Side-chain edits in a minibinder against a UpxY family antiterminator

The target is a UpxY family transcription antiterminator.

Target sequence: MNWYVIYTKPRWEKRVATQLEEMEIETYCPVVTEVRQWSDRKKKVVTPLFKSYVFVRRNEKTREEVFEVPGVIQYLFWLGKPAIVKEKEIETIKSWLNNDEIEIVSTDHLSPGDQVTIAEGDFKGQEAIIQKIGKKRMRLVLRSMGYVVNVRSSDVVE

Starting minibinder: GVEELFEKYLEEYKRMQREGRGGYEEIQSFLNRFRKELKEKYPEESEQFGSFIIQMMLEFLEDQ

Folding the sequences together gives this model.
């Protein structure tokens, strides 16, 4: 069983994901809630995080079943092989969604290139190199695995 | 290092999206080029290609 990526018709992501789940195909279509400014009003809109992409968990021998769902166009490939997404990469997306309000605890002594240890969350205890420091988040490269993650600035220690 | 390669392809991804070149064939070509160069220049990190793609897409969304 592996996670694969399917490309869908634009704006069909949630419809495709719902139908795949009805077929008992394990599916992940991450979404975000956006606040949009219209003149003097704000509106919440729920949109797919990645336009035209849905993640599916399939046995290699059953991958063709997804094509029964209208709106599925094709699997993504990497150099002629089906793109396989690791569980940790799915968890990275989930962590990003849970940490969308990352705070910088202190910037006086932190710079890109510094090594830090993640203090909280799904990557607790892992060492990383700071690649980018934002207002609420920093981009880290995990030393042991080379993963790039976004974490709350308050979730790391030197 | 690999961070510079990541930034190179992130900028290309942003350009492609601005120019409306985000269809399946264009994305496939982009992914193939990025993976090939990653495997060539940083083979020890090439197993993390999926993580690079996920992070690139998240960075793109933060910059919108």
């Amino acid at each position: 069983m592996n996670w694969y990526v399917i490309y869908t018709k634009p704006r069909w992501e949630k419809r495709v994901a719902t139908q795949l789940e009805e077929m008992e195909i394990e599916t992940y279509c991450p979404v975000v809630t956006e606040v949009r400014q219209w003149s003097d009003r704000k509106k919440k809109v729920v949109t797919p995080l990645f336009k035209s992409y849905v993640f599916v968990r399939r046995n290699e021998k059953t991958r063709e079943e997804v094509f029964e769902v209208p709106g599925v166009i094709q699997y993504l490939f990497w150099l002629g092989k089906p793109a396989i997404v690791k569980e940790k990469e799915i968890e990275t997306i989930k962590s990003w969604l849970n940490n969308d309000e990352i705070e910088i605890v202190s910037t006086d002594h932190l710079s890109p290139g510094d090594q830090v240890t993640i203090a909280e969350g799904d990557f607790k205890g892992q060492e990383a190199i700071i690649q980018k420091i934002g207002k609420k988040r920093m981009r880290l490269v995990l030393r042991s695995m080379g993963y790039v993650v976004n974490v709350r600035s308050s979730d790391v220690v030197e | 290092g690999v961070e510079e390669l990541f930034e190179k392809y992130l900028e290309e991804y942003k350009r492609m999206q601005r120019e409306g070149r985000g269809g399946y064939e264009e994305i496939q070509s982009f992914l193939n080029r990025f993976r090939k160069e990653l495997k060539e220049k940083y083979p020890e990190e090439s197993e993390q290609f999926g993580s690079f793609i996920i992070q690139m897409m998240l960075e793109f969304l933060e910059d919108q």

All structures and effects described here come from computation, not from experiment.

Trial 1 makes the edit p.Met57Phe in the binder's third helix, and the predicted binding outlook is strongly negative. Met57 rests against target Phe50 and Tyr53, whereas the variant cannot be placed on the target with confidence. A flexible methionine may fit between these aromatic residues in a way that a rigid ring cannot. The starting design remains the current lead.

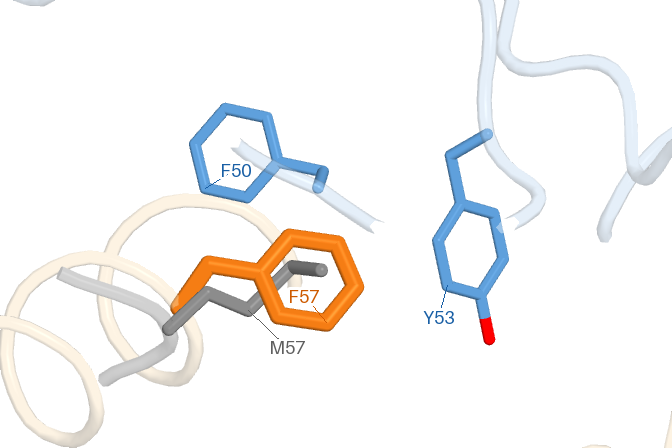
The p.Met57Phe edit beside target Phe50 and Tyr53, with the old side chain gray, the new one orange and target residues blue. Throughout, dashed lines are the polar contacts of just the one model drawn; only those that persist from model to model count as bonds in the text.

Trial 2 combines p.Leu31Lys and p.Arg35His in helix 2, and with both in the sequence, affinity is expected to be far lower. Binder Leu31 and Arg35 both lie against target Trp78, and Arg35 also reaches target Leu79. The variant has no reliable binding arrangement. Placing a charge at position 31 on this hydrophobic patch is a plausible cause, although the trial cannot separate the edits. Neither is kept.

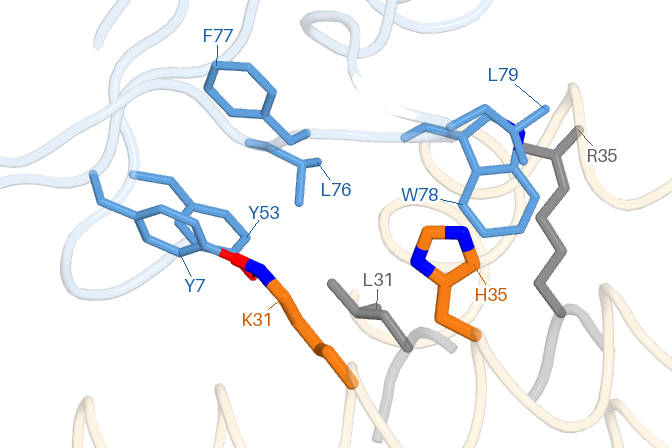
The p.Leu31Lys and p.Arg35His edits near target Leu76, Phe77, Trp78 and Leu79.

In trial 3, as far as modelled binding goes, p.Glu59Asp is about neutral. Glu59, in binder helix 3, forms salt bridges with target Lys132 and Arg139. The shorter aspartate keeps the Arg139 bridge and still touches Lys132. Binder Glu62 pairs with target Arg139 as binder Glu7 lets go, suggesting that nearby acids can stand in for one another. Glu59 stays.

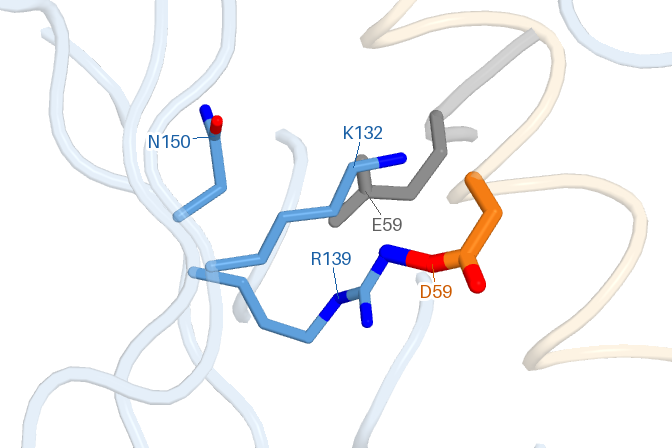
The p.Glu59Asp edit with target Lys132, Arg139 and Asn150.

Trial 4 sets p.Gln48Pro against the current lead, and the prediction is a tie. In the binder loop before helix 3, Gln48 contacts target Tyr147, while proline meets target Trp78 as the binder shifts. Binder Phe34 also reaches Trp78, but binder Asn32 loses its hold on target Leu79. Gains and losses appear to cancel, and the edit is dropped.

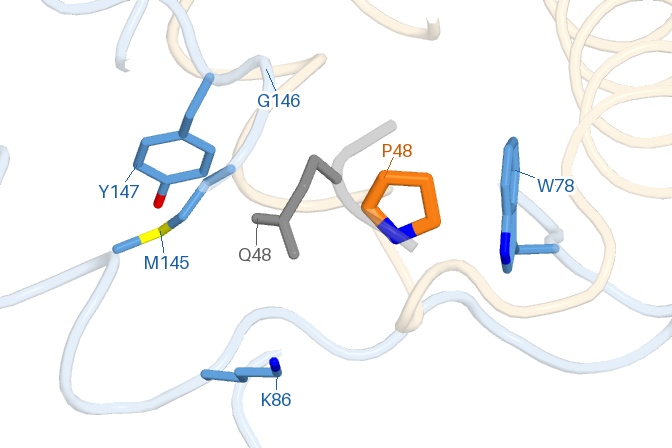
The p.Gln48Pro edit with target Trp78, Lys86 and Tyr147.

Trial 5 pairs p.Gly50Pro with p.Glu62Gln in helix 3, and the computed outlook is very unfavorable. Binder Gly50 only grazes target Trp78 and Glu89, as binder Glu62 does target Trp96 and Arg137, so there is little direct contact to lose. Yet no convincing complex forms. Proline lacks a backbone amide hydrogen and may disturb the helix, but its effect is not isolated. Both edits are discarded.

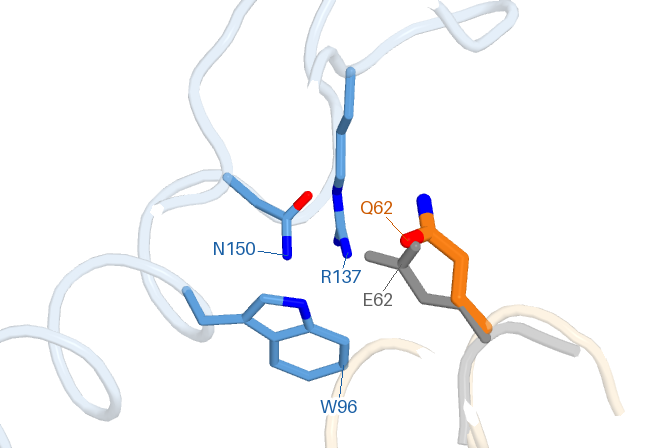
The p.Glu62Gln edit, laid onto the earlier design's pose, near target Trp96, Arg137 and Asn150.

In trial 6, once p.Glu62Leu is in the sequence, predicted affinity is essentially unchanged. Unlike the marginal glutamate, leucine lies along target Lys132, Gly134, Arg137, Met138 and Arg139, and its backbone hydrogen-bonds to that of target Lys135. Binder Phe6 and Glu7 meanwhile lose target Arg139, which may offset the new packing. The current lead stands.

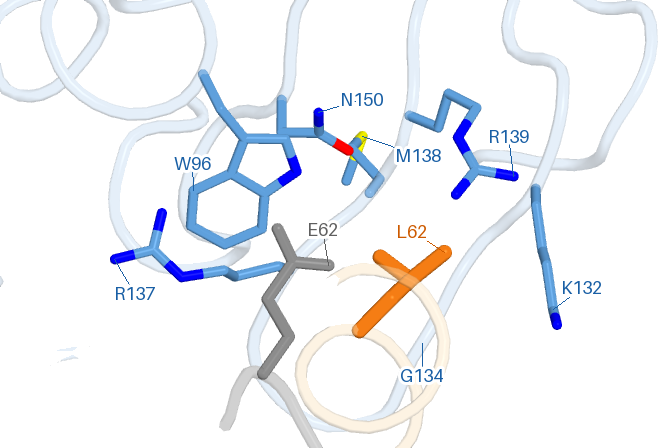
The p.Glu62Leu edit with target Lys132, Gly134, Arg137, Met138 and Arg139.

Trial 7 introduces p.Glu3Arg and p.Gly23Ala, which together are highly detrimental to predicted binding. Glu3 in binder helix 1 touches target Gln131, and Gly23 in the following loop brushes target Tyr7. The variant's placement is uncertain. Arginine might be repelled by the basic target surface nearby, or alanine might restrict a turn that needs glycine. Neither edit is retained.

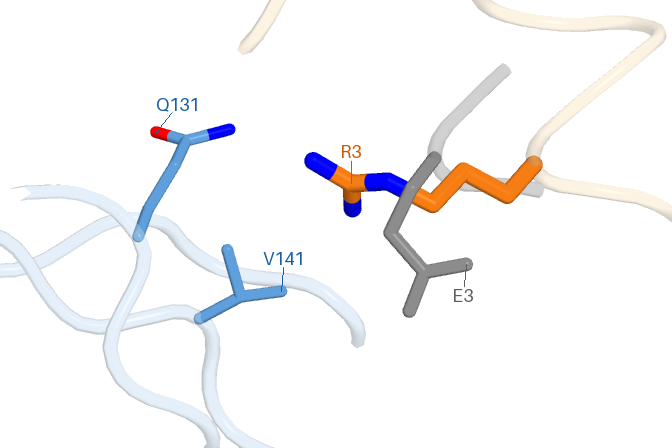
The p.Glu3Arg edit with target Gln131 and Val141.

Trial 8 compares p.Ser51Phe with the current lead, and the modelled advantage lies heavily with the lead. Ser51, early in binder helix 3, hydrogen-bonds to target Glu89 through both side chain and backbone, and touches target Tyr147. Phenylalanine yields no dependable complex, probably because it removes the hydroxyl and crowds a close polar contact.

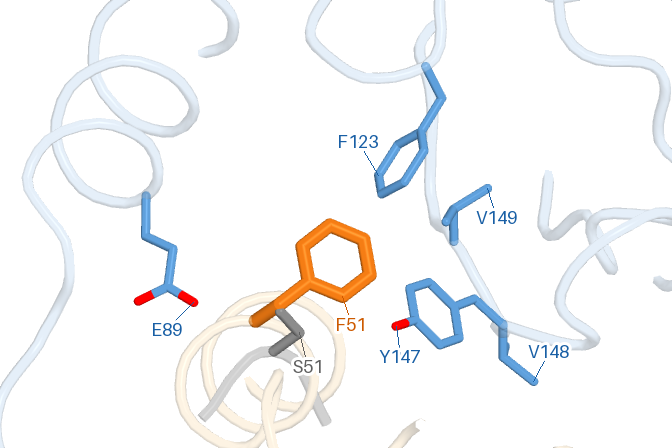
The p.Ser51Phe edit with target Glu89, Phe123 and Tyr147.

For trial 9, p.Gln55Val, the predicted outlook is strongly negative. Gln55 extends from binder helix 3 to target Arg139 and Val148, and with valine the model finds no trustworthy fit. A short, beta-branched residue may both fall short of these partners and suit the helix poorly. Gln55 is retained.

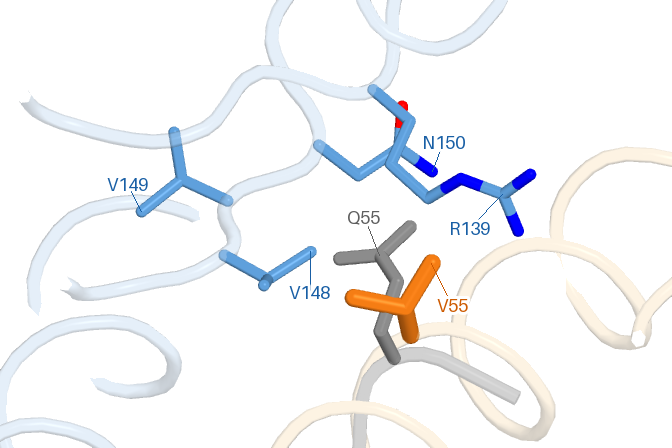
The p.Gln55Val edit with target Arg139, Val148 and Asn150.

In trial 10, once p.Leu61Ala is in place, affinity is predicted to be higher. Leu61, late in binder helix 3, contacts target Leu49 and Phe50, and alanine keeps only Leu49. Elsewhere, binder Leu31 gains target Leu76 and binder Phe6 loses target Arg139. The contacts do not clearly explain the improvement, though less bulk may let the binder seat better. This variant becomes the current lead.

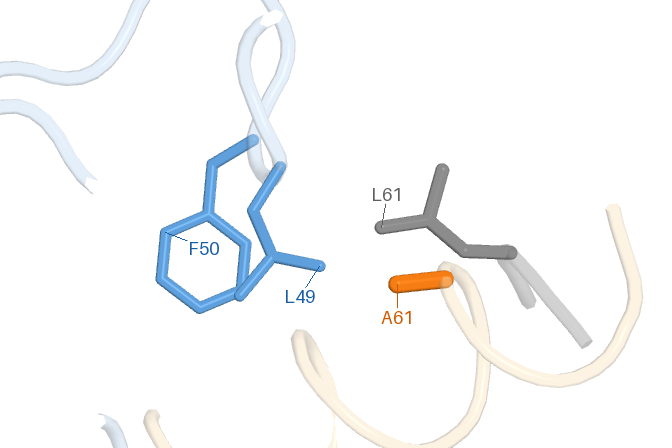
The p.Leu61Ala edit with target Leu49 and Phe50.

Trial 11 adds p.Gly22Asp and p.Glu62Asp, and for computed binding the pair is beneficial. In the binder's first loop, Asp22 preserves the backbone hydrogen bond to target Tyr7 and adds a salt bridge to target Lys51. Binder Asp62 touches target Trp96 and Arg137, as the glutamate does, and adds hydrogen bonds to the target backbone from Lys135 to Arg137. Both acids face basic regions, and either could account for the gain. Both are carried forward.

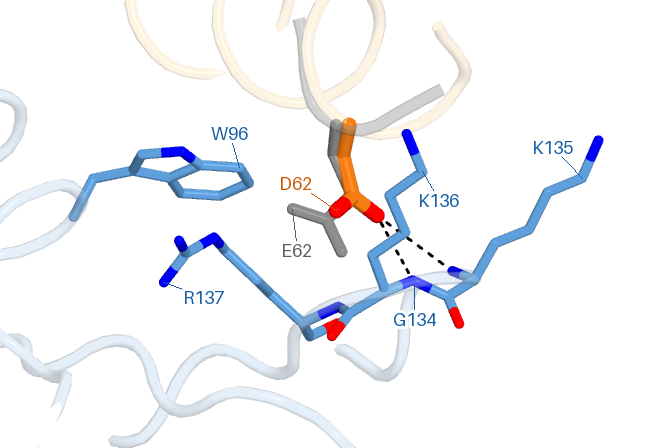
The p.Glu62Asp edit with target Trp96, Lys135, Lys136 and Arg137.

Trial 12 weighs p.Tyr24Phe against the current lead, and the predicted advantage goes to the lead. At the start of binder helix 2, either ring nestles against target Tyr7, Gln74, Tyr75 and Leu76. Only tyrosine hydrogen-bonds to the backbone of target Tyr75. Since the packing partners stay the same, the missing hydroxyl is the likely cause.

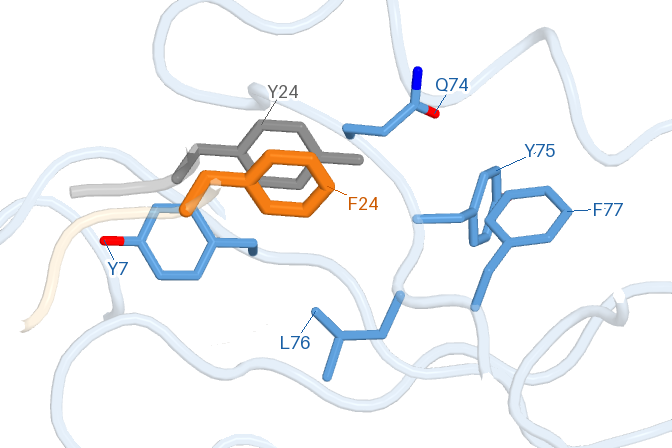
The p.Tyr24Phe edit with target Tyr7, Gln74, Tyr75 and Leu76.

Trial 13 makes p.Arg35Glu, and the modelled binding outlook is positive. Like the arginine, binder Glu35 lies against target Trp78 and Leu79, but it also hydrogen-bonds to the Leu79 backbone, a bond that binder Asn32 gives up. A carboxylate is a good partner for a backbone amide and may settle helix 2. Consistent with this, binder Tyr24, Ile27 and Phe34 gain contacts with target Ile73, Tyr53 and Trp78, respectively. The edit joins the current lead.

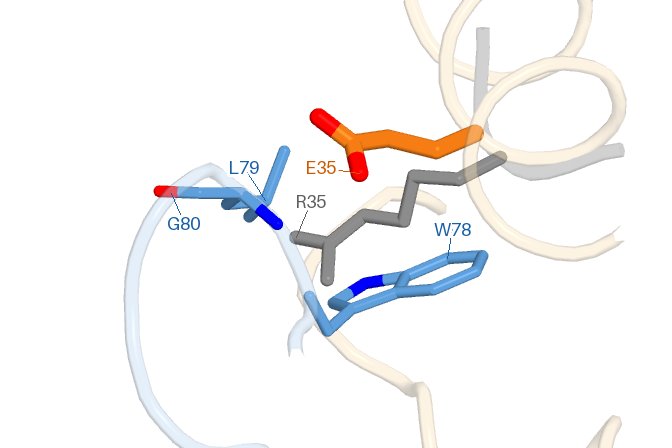
The p.Arg35Glu edit with target Trp78, Leu79 and Gly80.

In trial 14, with p.Ile27Tyr in helix 2, expected affinity is about the same. Binder Ile27 touches target Tyr53. Tyrosine keeps that contact, adds a hydrogen bond to it and reaches target Tyr7 and Leu76. However, hydrogen bonds from binder Tyr24 to target Tyr7 and from binder Ser51 to target Glu89 disappear, perhaps cancelling the local gain. Ile27 stays.

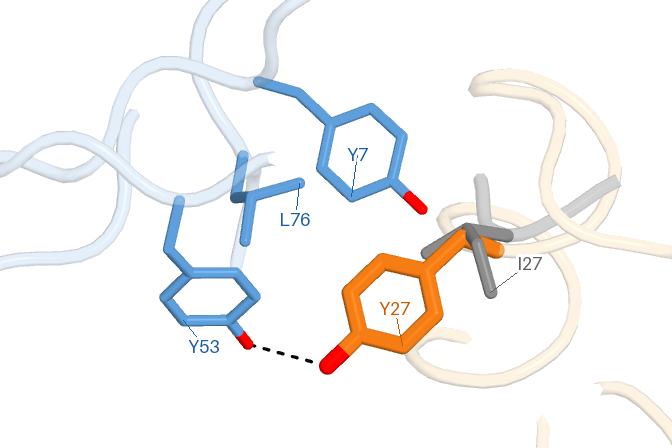
The p.Ile27Tyr edit with target Tyr7, Tyr53 and Leu76.

In trial 15, as far as predicted binding goes, p.Ile54Phe is severely detrimental. Ile54 in binder helix 3 fits against target Phe55 and Ile93, and phenylalanine additionally meets target Val85 and Glu89. Along the same helix, binder Phe49, Gln55 and Asp62 lose interactions with target Val5, Arg139 and Arg137, respectively. The larger ring may wedge the helix out of position, and it is not kept.

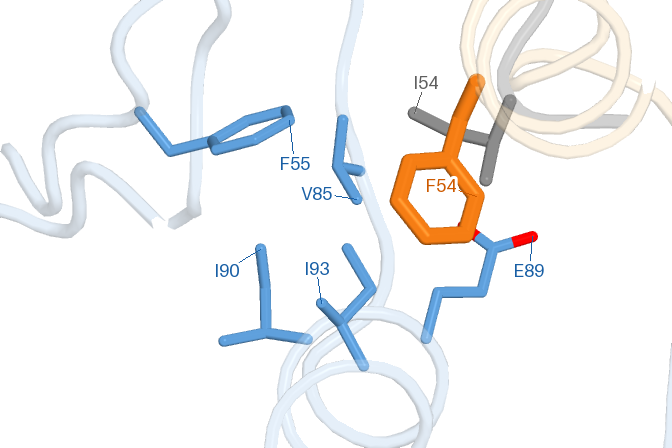
The p.Ile54Phe edit with target Phe55, Val85, Glu89 and Ile93.

Trial 16 matches p.Asp63Glu against the current lead, with a computed tie. Near the binder's C-terminus, Asp63 scarcely reaches target Lys135, and glutamate finds no lasting partner. Binder Asp62 picks up a hydrogen bond to the backbone of target Lys136 without evident benefit. Position 63 seems peripheral, and the lead is unchanged.

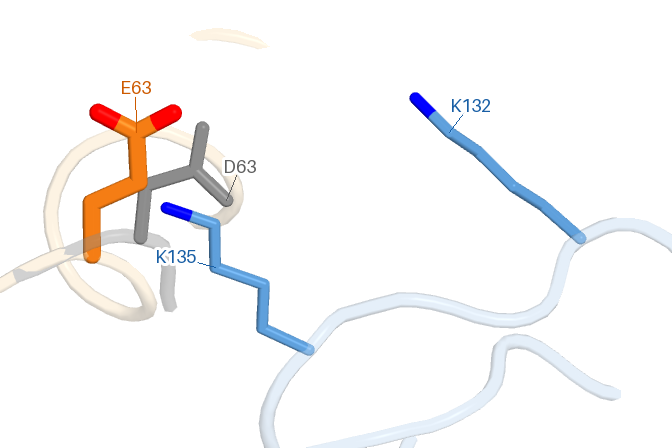
The p.Asp63Glu edit with target Lys132 and Lys135.

Trial 17 makes p.Leu31Lys alone, and the predicted outlook is strongly negative. Binder Leu31 covers target Leu76 and Trp78. Lysine keeps Trp78 and hydrogen-bonds to target Tyr53, but leaves Leu76, while binder Tyr24, Ile27 and Phe34 each lose packing. The new bond apparently cannot repay the cost of a charge in this hydrophobic patch, so this edit could have sufficed for the result of trial 2. Leu31 is retained.

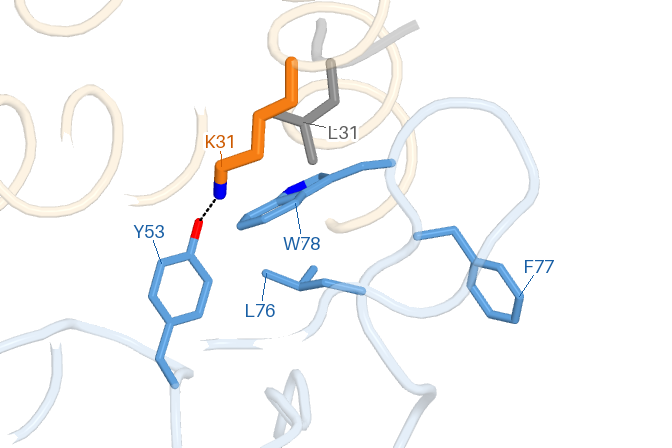
The p.Leu31Lys edit with target Tyr53, Leu76 and Trp78.

In trial 18, once p.Leu31Phe and p.Glu35Gln are in the sequence, modelled affinity is lower. Binder Phe31 still contacts target Leu76 and Trp78, and binder Gln35 preserves the glutamate's packing and its bond to target Leu79. Farther away, binder Phe49 loses target Val5 and Val85. Added bulk or a weaker, neutral hydrogen-bond acceptor could be responsible. Neither edit is adopted.

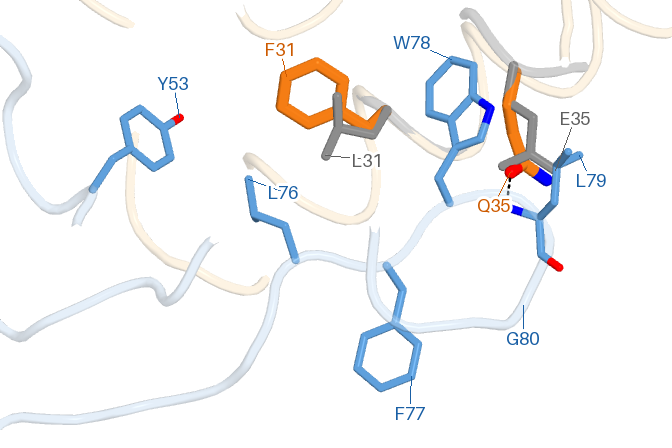
The p.Leu31Phe and p.Glu35Gln edits with target Leu76, Trp78 and Leu79.

Trial 19 sets p.Ile27Trp with p.Met57Leu against the current lead, and the prediction favors the lead. Binder Trp27 reaches target Tyr7, Tyr53 and Leu76 and hydrogen-bonds to Tyr53, much as tyrosine does. Binder Leu57 keeps the methionine's partners, target Phe50 and Tyr53. Hydrogen bonds from binder Tyr24 to target Tyr7 and from binder Asp62 to target Arg137 are lost, suggesting an altered fit that cannot be assigned to either edit alone.

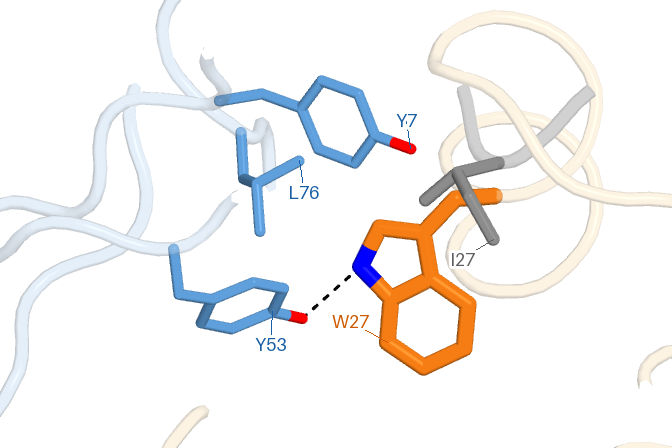
The p.Ile27Trp edit with target Tyr7, Tyr53 and Leu76.

The best design overall is the lead from trial 13. It carries p.Gly22Asp, p.Arg35Glu, p.Leu61Ala and p.Glu62Asp, has a confidently modelled interface, and is predicted to bind far better than the start.

Final minibinder: GVEELFEKYLEEYKRMQREGRDGYEEIQSFLNRFEKELKEKYPEESEQFGSFIIQMMLEFADDQ

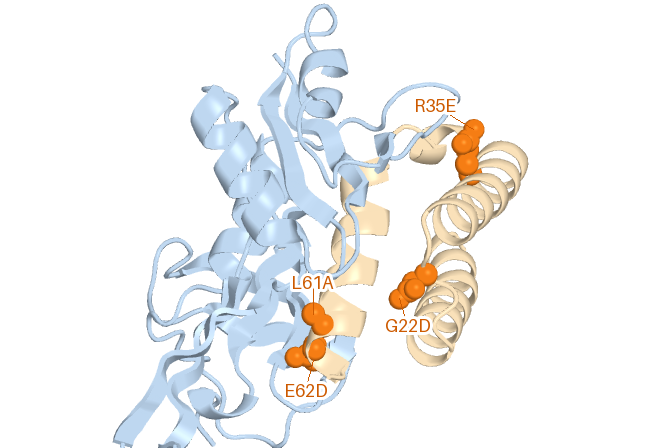
The whole final complex, with the target pale blue, the binder pale orange and side chains that differ from the start as orange spheres.

Against this target, the predictions favor closely fitted hydrophobic surfaces on binder helices 2 and 3. Binder Leu31, Phe34, Leu38 and Phe49 gather around target Trp78, while binder Ile54, Met57 and Leu58 cover target Phe50, Tyr53, Phe55, Ile93 and Trp96. Medium-sized nonpolar side chains are preferred at binder positions 31, 54 and 57, and alanine is preferred to leucine at 61.

Around this core, the predictions favor polar groups that meet the target's backbone, as binder Tyr24, Glu35 and Asp62 do. They also favor a small hydrogen-bonding serine at binder position 51, facing target Glu89, and a long glutamine at 55. Acids at binder positions 22 and 59 complement target Lys51, Lys132 and Arg139, although the benefit of Asp22 and Asp62 is seen only as a pair.

The predictions argue against lysine at binder position 31, phenylalanine at 51, 54 or 57, valine at 55 and loss of the hydroxyl at 24, and less certainly against proline within helix 3. Extra local contacts, as with tyrosine at 27 or leucine at 62, bring no predicted gain when interactions elsewhere are given up.